The surface that this binder covers on the enamine deaminase RidA, from Pseudomonadota, is mostly helical, with alanines, a methionine and aromatic rings set among charged and polar side chains. A 69-residue minibinder lays its strands across it.

Target sequence: MLQAINPPGATIPGISQAIRVESGQPLYLSGHVPFDAHGNVVGTDHAMQLDQVFRNIAATLYAAGVGFESVARLTLYVRDFDASLLPQIREVRDRWINTACPPASALVGVASLFRPDVLVEVDAFAVVPAAT

Starting binder: SNYFKPIDIKVSEDLKILIIITKLRGYVTVSVFIRYKGEVYKYQFSNLDSPGEAEELGLKVAKEWIAKQ

Co-folded model of the target and the binder:
């Protein structure tokens, strides 16, 4: 179970300042990229690629028996980052995350990613209920 | 505008299905995730005409998958 911790006056929509893990087992997700089943990049811009990345994360979470409600932390790695991209990044992110308890998050601009056609990568930390 | 609809289907304790329909900038996508006995199968269809057609396709894929087991 996850608890959002936000100091007074520090609330930012779509982000918690911290997430406390109260119970469950840690799940570390690799950096996800916007590949389809054949390893081809889906989408030609940041927003479309980020949507595919979140869709790929959803598949990984589902394989672990959870959804985005279990995500405690996201790190977004963005190639060619400029502040004008923030509205579209937030728009895509906020569709997938649990906005009732949003993850702790960072966004980092990077010089390059795994492949020359990849604009975005996201890793995550989640928590899975303990087996009974 | 933007569209996001998850559909959760519990067929049994060993078979669960999640359908996610999105529309982003006119681009409509459906994903069907099937968790069966600890394994996940993923089907994705993009560039569909509408969220309604995407939902119908997602449900059809789920029904056909279930029928094959």
């Amino acid at each position: 179970m996850l608890q959002a911790i936000n100091p007074p006056g520090a609330t930012i929509p779509g982000i918690s300042q911290a997430i406390r893990v109260e119970s469950g087992q840690p799940l570390y997700l690799s950096g996800h990229v916007p590949f389809d089943a054949h390893g081809n990049v889906v989408g030609t811009d940041h927003a479309m690629q980020l949507d595919q990345v979140f869709r790929n994360i959803a598949a990984t979470l589902y394989a672990a028996g959870v959804g985005f409600e279990s995500v405690a932390r996201l790190t977004l790695y963005v190639r060619d980052f400029d502040a004008s991209l923030l509205p579209q990044i937030r728009e895509v992110r906020d569709r997938w995350i649990n906005t009732a308890c949003p993850p702790a998050s960072a966004l980092v601009g990077v010089a390059s990613l795994f492949r020359p056609d990849v604009l975005v990568e996201v890793d995550a930390f989640a928590v899975v209920p303990a087996a009974t | 505008s933007n569209y996001f609809k998850p559909i959760d289907i519990k067929v049994s304790e060993d078979l669960k299905i999640l359908i996610i329909i999105t529309k982003l900038r006119g681009y409509v996508t459906v994903s069907v995730f099937i968790r069966y006995k600890g394994e996940v199968y993923k089907y994705q269809f993009s560039n569909l005409d509408s969220p309604g057609e995407a939902e119908e396709l997602g449900l059809k894929v789920a029904k056909e998958w279930i029928a094959k087991q």

All structures and binding changes here are computed predictions, not observations. Each variant makes swaps in the template, the best binder so far. Residues belong to the binder unless marked as the target's.

## Variant 1

Is Y27→S bad news for binding? No, it is predicted to be neither good nor bad, and the template stays. Tyrosine on strand 3 rests against target M48, which serine only grazes, so that packing seems dispensable here.

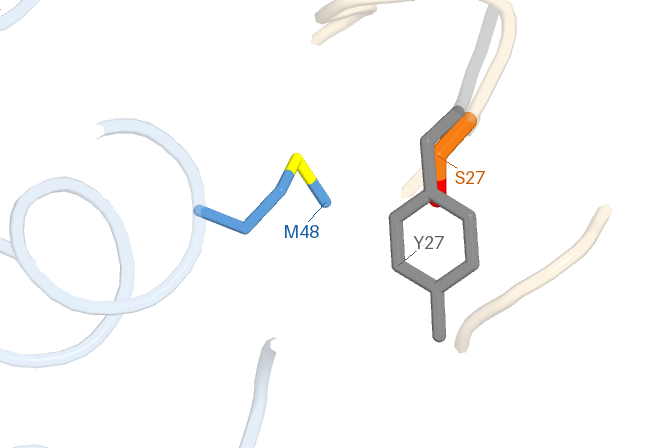
Y27→S beside target M48, with the old side chain gray, the new one orange and the target blue. The close-ups each come from a single predicted structure, whose polar contacts are dashed; the text goes by what most predictions agree on, which may be fewer bonds.

## Variant 2

Before N2→D + P6→M + Y27→W goes on the order sheet, does it hurt binding? No, it is predicted to help, and this becomes the template. Tryptophan offers target M48 a broader ring, while position 6 still has no steady contact. D2 trades a hydrogen bond to target E91 for an unfavorable pairing of negative charges. The contacts do not single out a helpful swap.

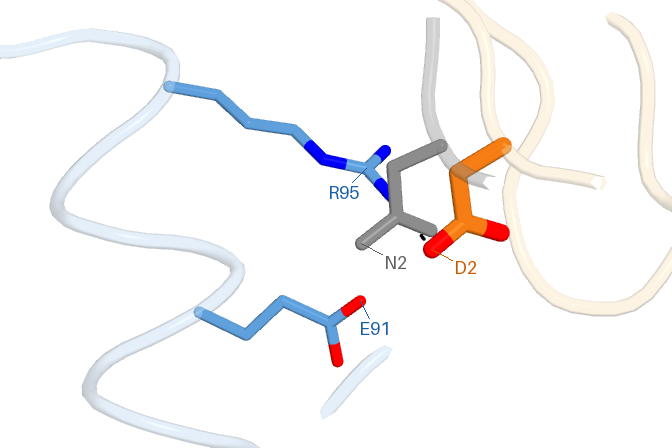
N2→D near target E91 and R95.

## Variant 3

Is it true that F4→V + F33→I + Q44→Y leaves binding unaffected? No, modelled binding drops. V4 still meets target R95 and W96, but I33 on strand 3 no longer reaches target A58, and Y44 on strand 4 loses the hydrogen bond to target Q52. Either loss could contribute.

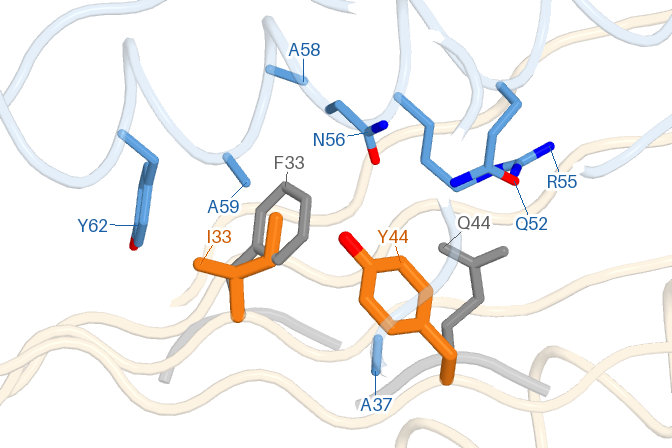
F33→I + Q44→Y with target Q52, R55, A58, A59 and Y62.

## Variant 4

Does L18→K + K23→E + W27→R raise, lower or preserve binding? It lowers predicted binding. These positions keep their respective target partners, Y62, R95 and M48, so lost contacts are not the explanation. Charged side chains at 18 and 27 may suit their largely nonpolar neighbors less well.

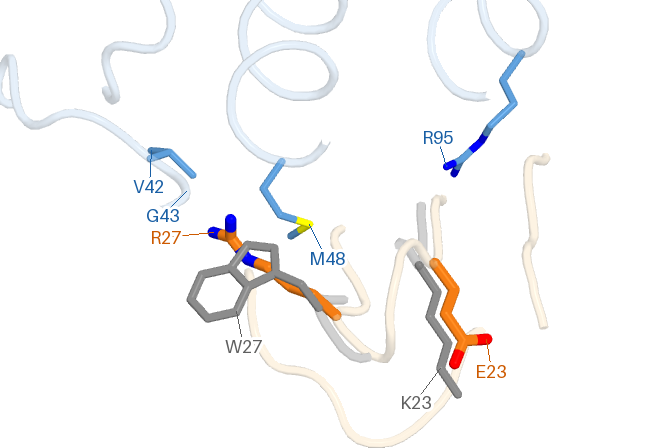
K23→E + W27→R with target V42, M48 and R95.

## Variant 5

May I ask whether W27→R + Q44→D + V61→A is bad news? Yes, computed binding is far worse. R27 still lies against target M48, and helix position 61 stays off the interface. Aspartate, shorter than glutamine, loses hold of target Q52 and R55, suggesting that reach matters at 44.

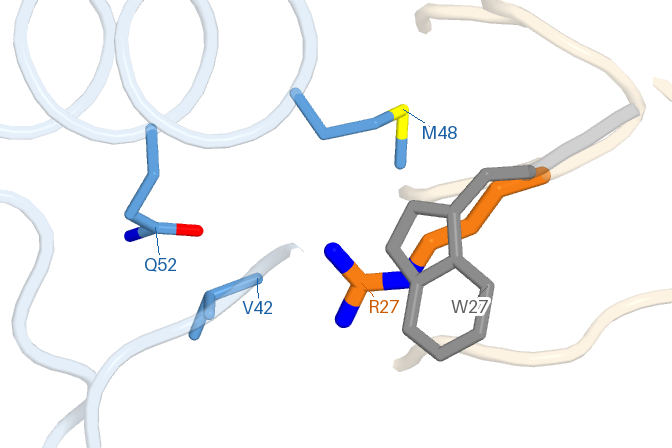
W27→R with target V42, M48 and Q52.

## Variant 6

Before we order F4→Y + M6→A + R35→P, does it hurt? Yes, predicted binding suffers greatly. Y4 on strand 1 loses target W96, while A6, like M6, has no lasting contact. P35 gives up arginine's hydrogen bonds to the backbone of target Y62 and A63, and proline may also distort strand 3.

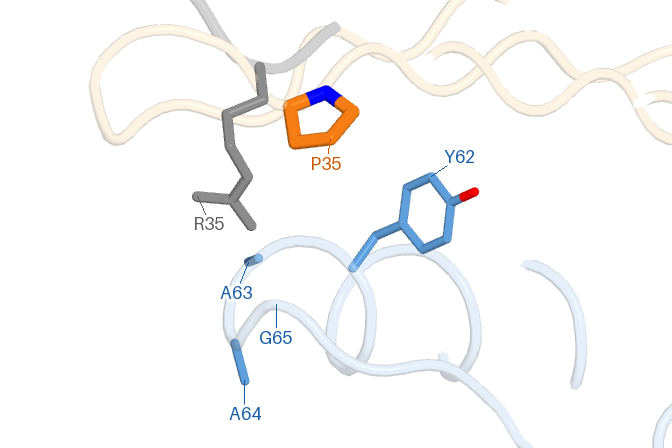
R35→P with target Y62, A63, A64 and G65.

## Variant 7

Would L24→G + V30→L + S31→D leave binding unaffected? No, it is predicted to fall sharply, and the binder cannot be placed reliably. In the template, L24 on strand 2 nestles among target A47, M48, D51 and V92, while S31 hydrogen-bonds to target R55 and V30 only brushes it. Glycine removes the side chain at 24, one plausible cause.

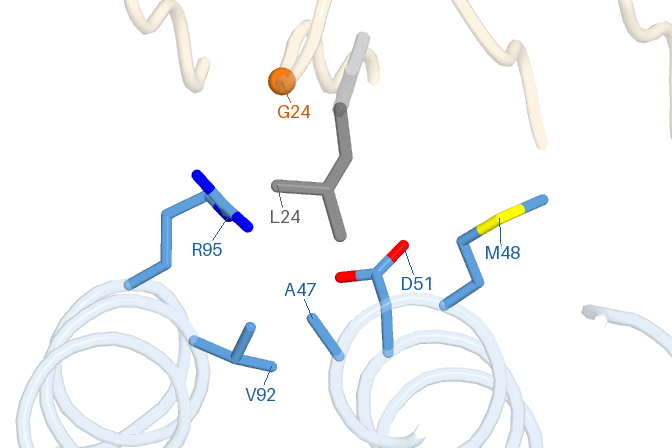
L24→G with target A47, M48, D51, V92 and R95.

## Variant 8

Will D2→E + V30→Q + I34→W raise, lower or preserve binding? The prediction is lower binding, although E2 adds a salt bridge to target R95. Positions 30 and 34 remain marginal to the interface. The contacts leave the drop unexplained; perhaps strand 3 tolerates its new side chains poorly.

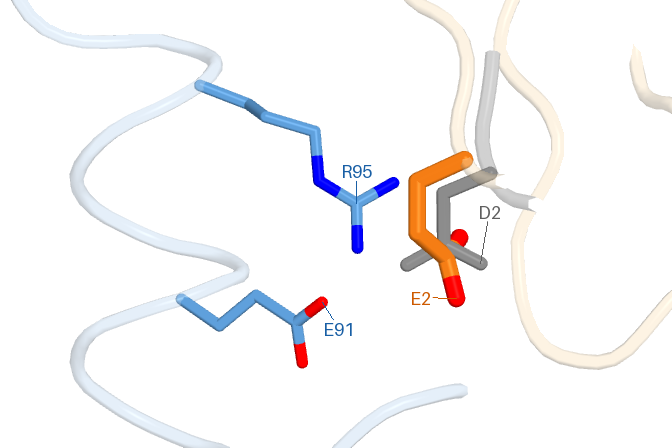
D2→E near target E91 and R95.

## Variant 9

Is L18→H + L24→K + R25→P bad news for the binder? Yes, predicted binding is much worse, with no trustworthy arrangement of the complex. Leucines that lay against target Y62 and the patch around target M48 turn polar or charged, and proline constrains the loop after strand 2. Any of these might disturb the fit.

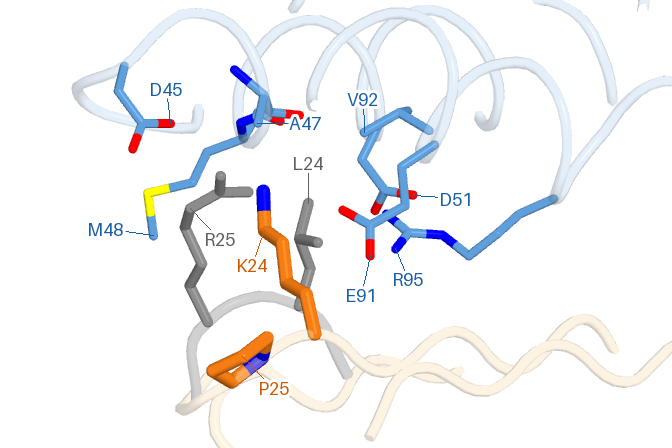
L24→K + R25→P with target D45, A47, M48, D51 and V92.

## Variant 10

Before L24→M joins the order, does it hurt binding? Yes, modelled binding suffers. Methionine touches the same target residues as leucine, but neighboring K23 loses its backbone hydrogen bond to target R95. This lone swap suggests that leucine's branched shape matters beyond being hydrophobic.

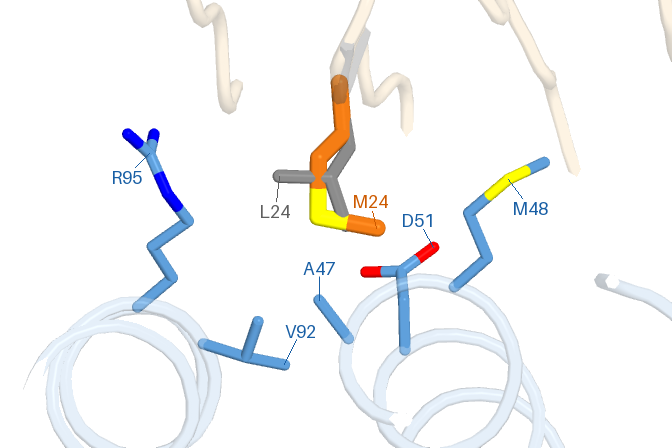
L24→M with target A47, M48, D51, V92 and R95.

## Variant 11

Is it true that Q44→E leaves binding unaffected? Yes, predicted binding is essentially unchanged, so the template keeps Q44. Glutamate forms a salt bridge with target R55 but drops the hydrogen bond to target Q52, and L24 slips off target V92. Gains and losses may cancel.

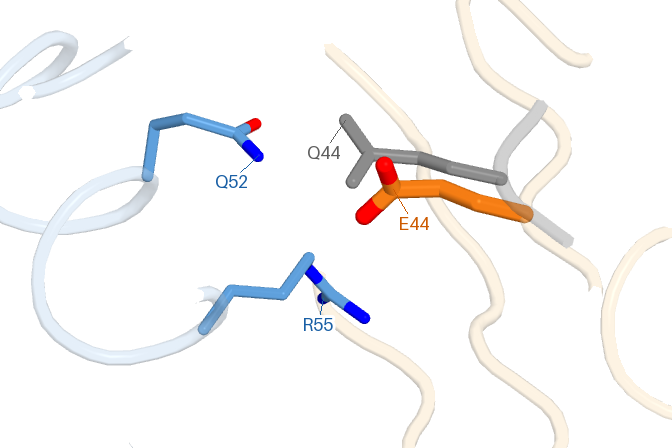
Q44→E with target Q52 and R55.

## Variant 12

Does D2→E + R35→Y + Q44→E raise, lower or preserve binding? It lowers computed binding. E2 pairs with target R95, E44 hydrogen-bonds to target Q52, and Y35 bonds to the target backbone at A59 instead of Y62 and A63. Meanwhile F4 loses target R95 and F33 loses target A58, which may outweigh the new contacts.

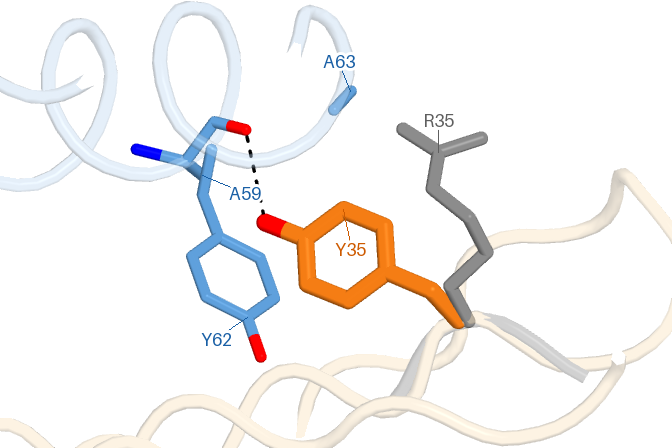
R35→Y with target A59, Y62 and A63, the old binder overlaid on the new pose.

## Variant 13

May I ask whether L24→H + I34→H + K42→S is bad news? Yes, expected binding is far poorer, and the binder's placement is uncertain. Histidine is more polar than leucine, and serine is probably too short to copy K42's hydrogen bond to target N56. I34 hardly meets the target in the template, though its swap cannot be excluded as a cause.

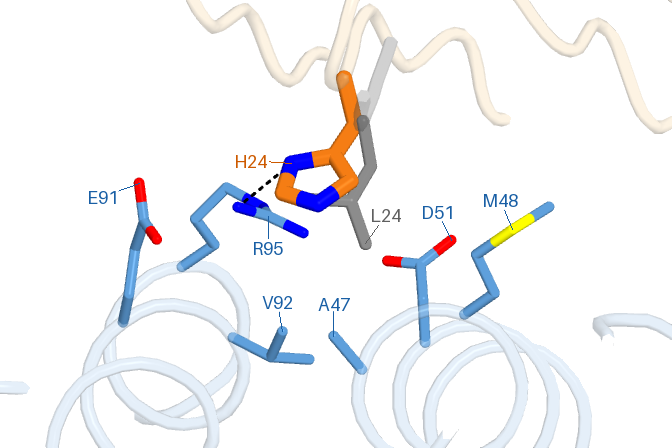
L24→H with target A47, M48, D51 and V92.

## Variant 14

Before we order K16→P, does it hurt? No, it is predicted to be essentially neutral, and the template stands. This strand 2 position hydrogen-bonds to target Y62 through its backbone, and proline preserves that bond, which may explain the tolerance.

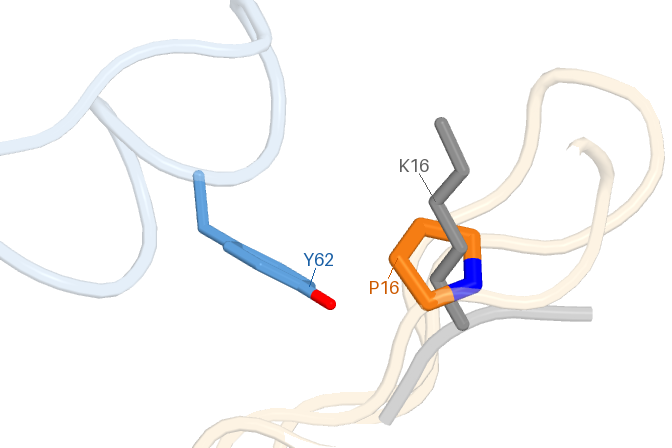
K16→P beside target Y62.

## Variant 15

Would K16→P + V40→F + L59→R leave binding unaffected? No, modelled binding rises, and all three swaps enter the template. On strand 4, the larger F40 covers target A59 as well as A63. P16 now leans on target Y62, while R59 in the binder's helix stays off the interface. A ring covering small alanines is a plausible benefit, but no variant isolates it.

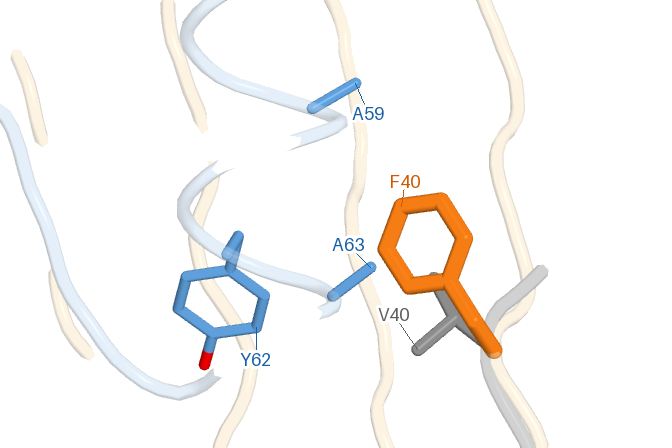
V40→F with target A59, Y62 and A63.

## Variant 16

Will D2→S + I20→T + K23→D raise, lower or preserve binding? It lowers predicted binding greatly. S2 escapes the like charge of target E91, and T20 adds a hydrogen bond to target R55. However, D23 loses the backbone bond to target R95, and threonine offers target W96 less nonpolar surface, so the cost may lie in strand 2.

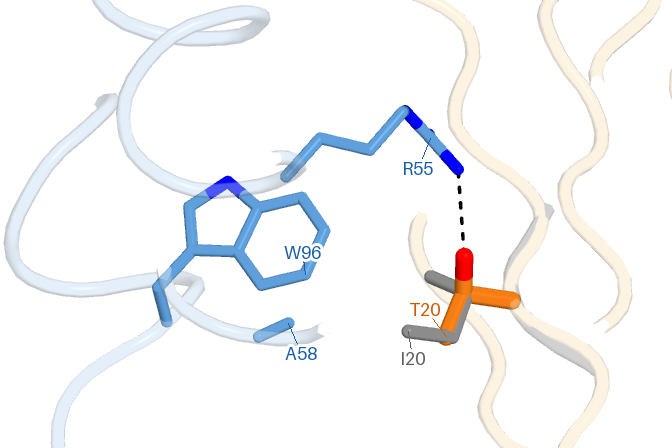
I20→T with target R55, A58 and W96.

## Variant 17

Is F33→Y bad news for binding? Yes, computed binding weakens. The ring still covers target A58, A59 and Y62, and its hydroxyl bonds to the backbone of target R55, while P16 loses its packing against target Y62. Burying a hydroxyl may cost more than the new bond repays.

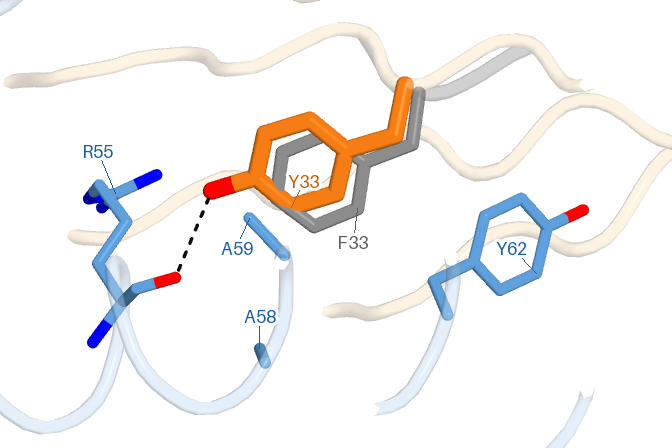
F33→Y with target R55, A58, A59 and Y62.

## Variant 18

Before Y3→W + K23→E + R25→A goes on the order sheet, does it hurt? Yes, binding is predicted to suffer. A25 forfeits the loop's salt bridge to target D45 and hydrogen bond to target Q88. E23 keeps its backbone bond to target R95, but W3 does not. These lost polar links probably contribute.

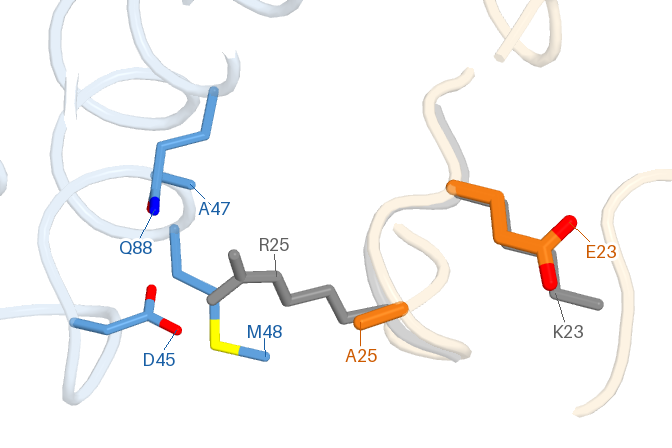
K23→E + R25→A with target D45, A47, M48 and Q88.

## Variant 19

Is it true that Q44→E leaves the present template's binding unaffected? No, predicted binding rises greatly, and this variant becomes the template. E44 keeps the hydrogen bond to target Q52 and settles against target R55, whose positive charge should suit it. L18, R25 and R35 also gain contacts with target Y62, M48 and G65, respectively. The same swap is neutral in variant 11, so its value appears to depend on the rest of the binder.

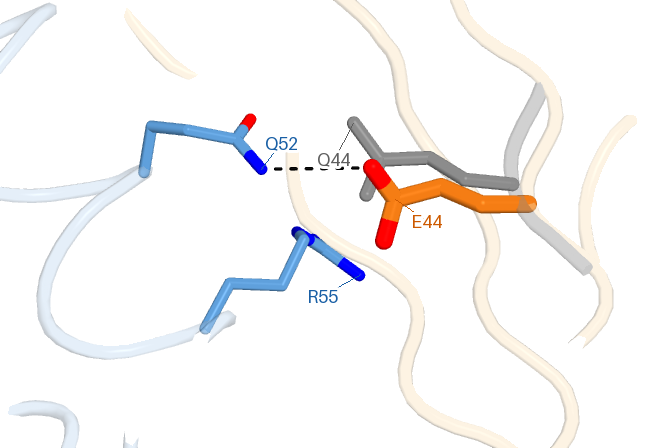
Q44→E with target Q52 and R55.

## What this surface asks of a binder

The best design is variant 19, predicted to bind far better than the start. It carries N2→D + P6→M + K16→P + Y27→W + V40→F + Q44→E + L59→R.

Final binder: SDYFKMIDIKVSEDLPILIIITKLRGWVTVSVFIRYKGEFYKYEFSNLDSPGEAEELGRKVAKEWIAKQ

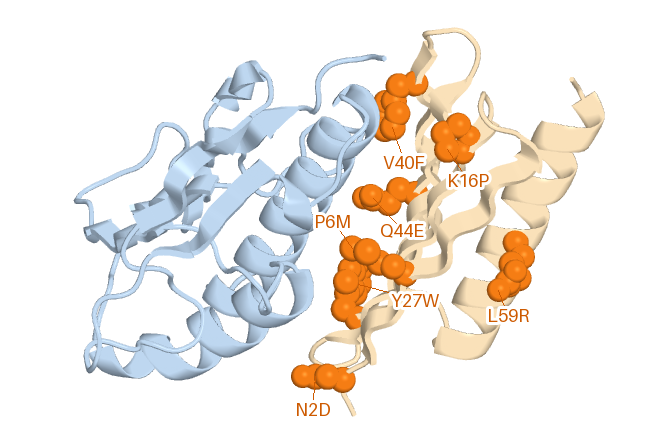
The final complex, with the target pale blue, the binder pale orange and side chains that differ from the start as orange spheres.

The predictions favor nonpolar side chains over three target patches: L24 and W27 around target M48, F4 and I20 on target W96, and L18, F33 and F40 along the target helix from A58 to A63. Single swaps give the clearest evidence, preferring leucine to methionine at 24 and phenylalanine to tyrosine at 33.

Around these, they favor polar side chains with enough reach: R25 toward target D45, R35 toward the backbone of target Y62 and, in the final setting, E44 at target Q52 and R55. Strand 2's backbone bonds to target R55, Y62 and R95 also look worth preserving.

Designs fare worse in the predictions when they put glycine or polar residues at 24, aspartate at 23 or 44, or proline at 25 or 35, although each of these comes with other swaps. An extra hydrogen bond or salt bridge does not by itself promise better predicted binding.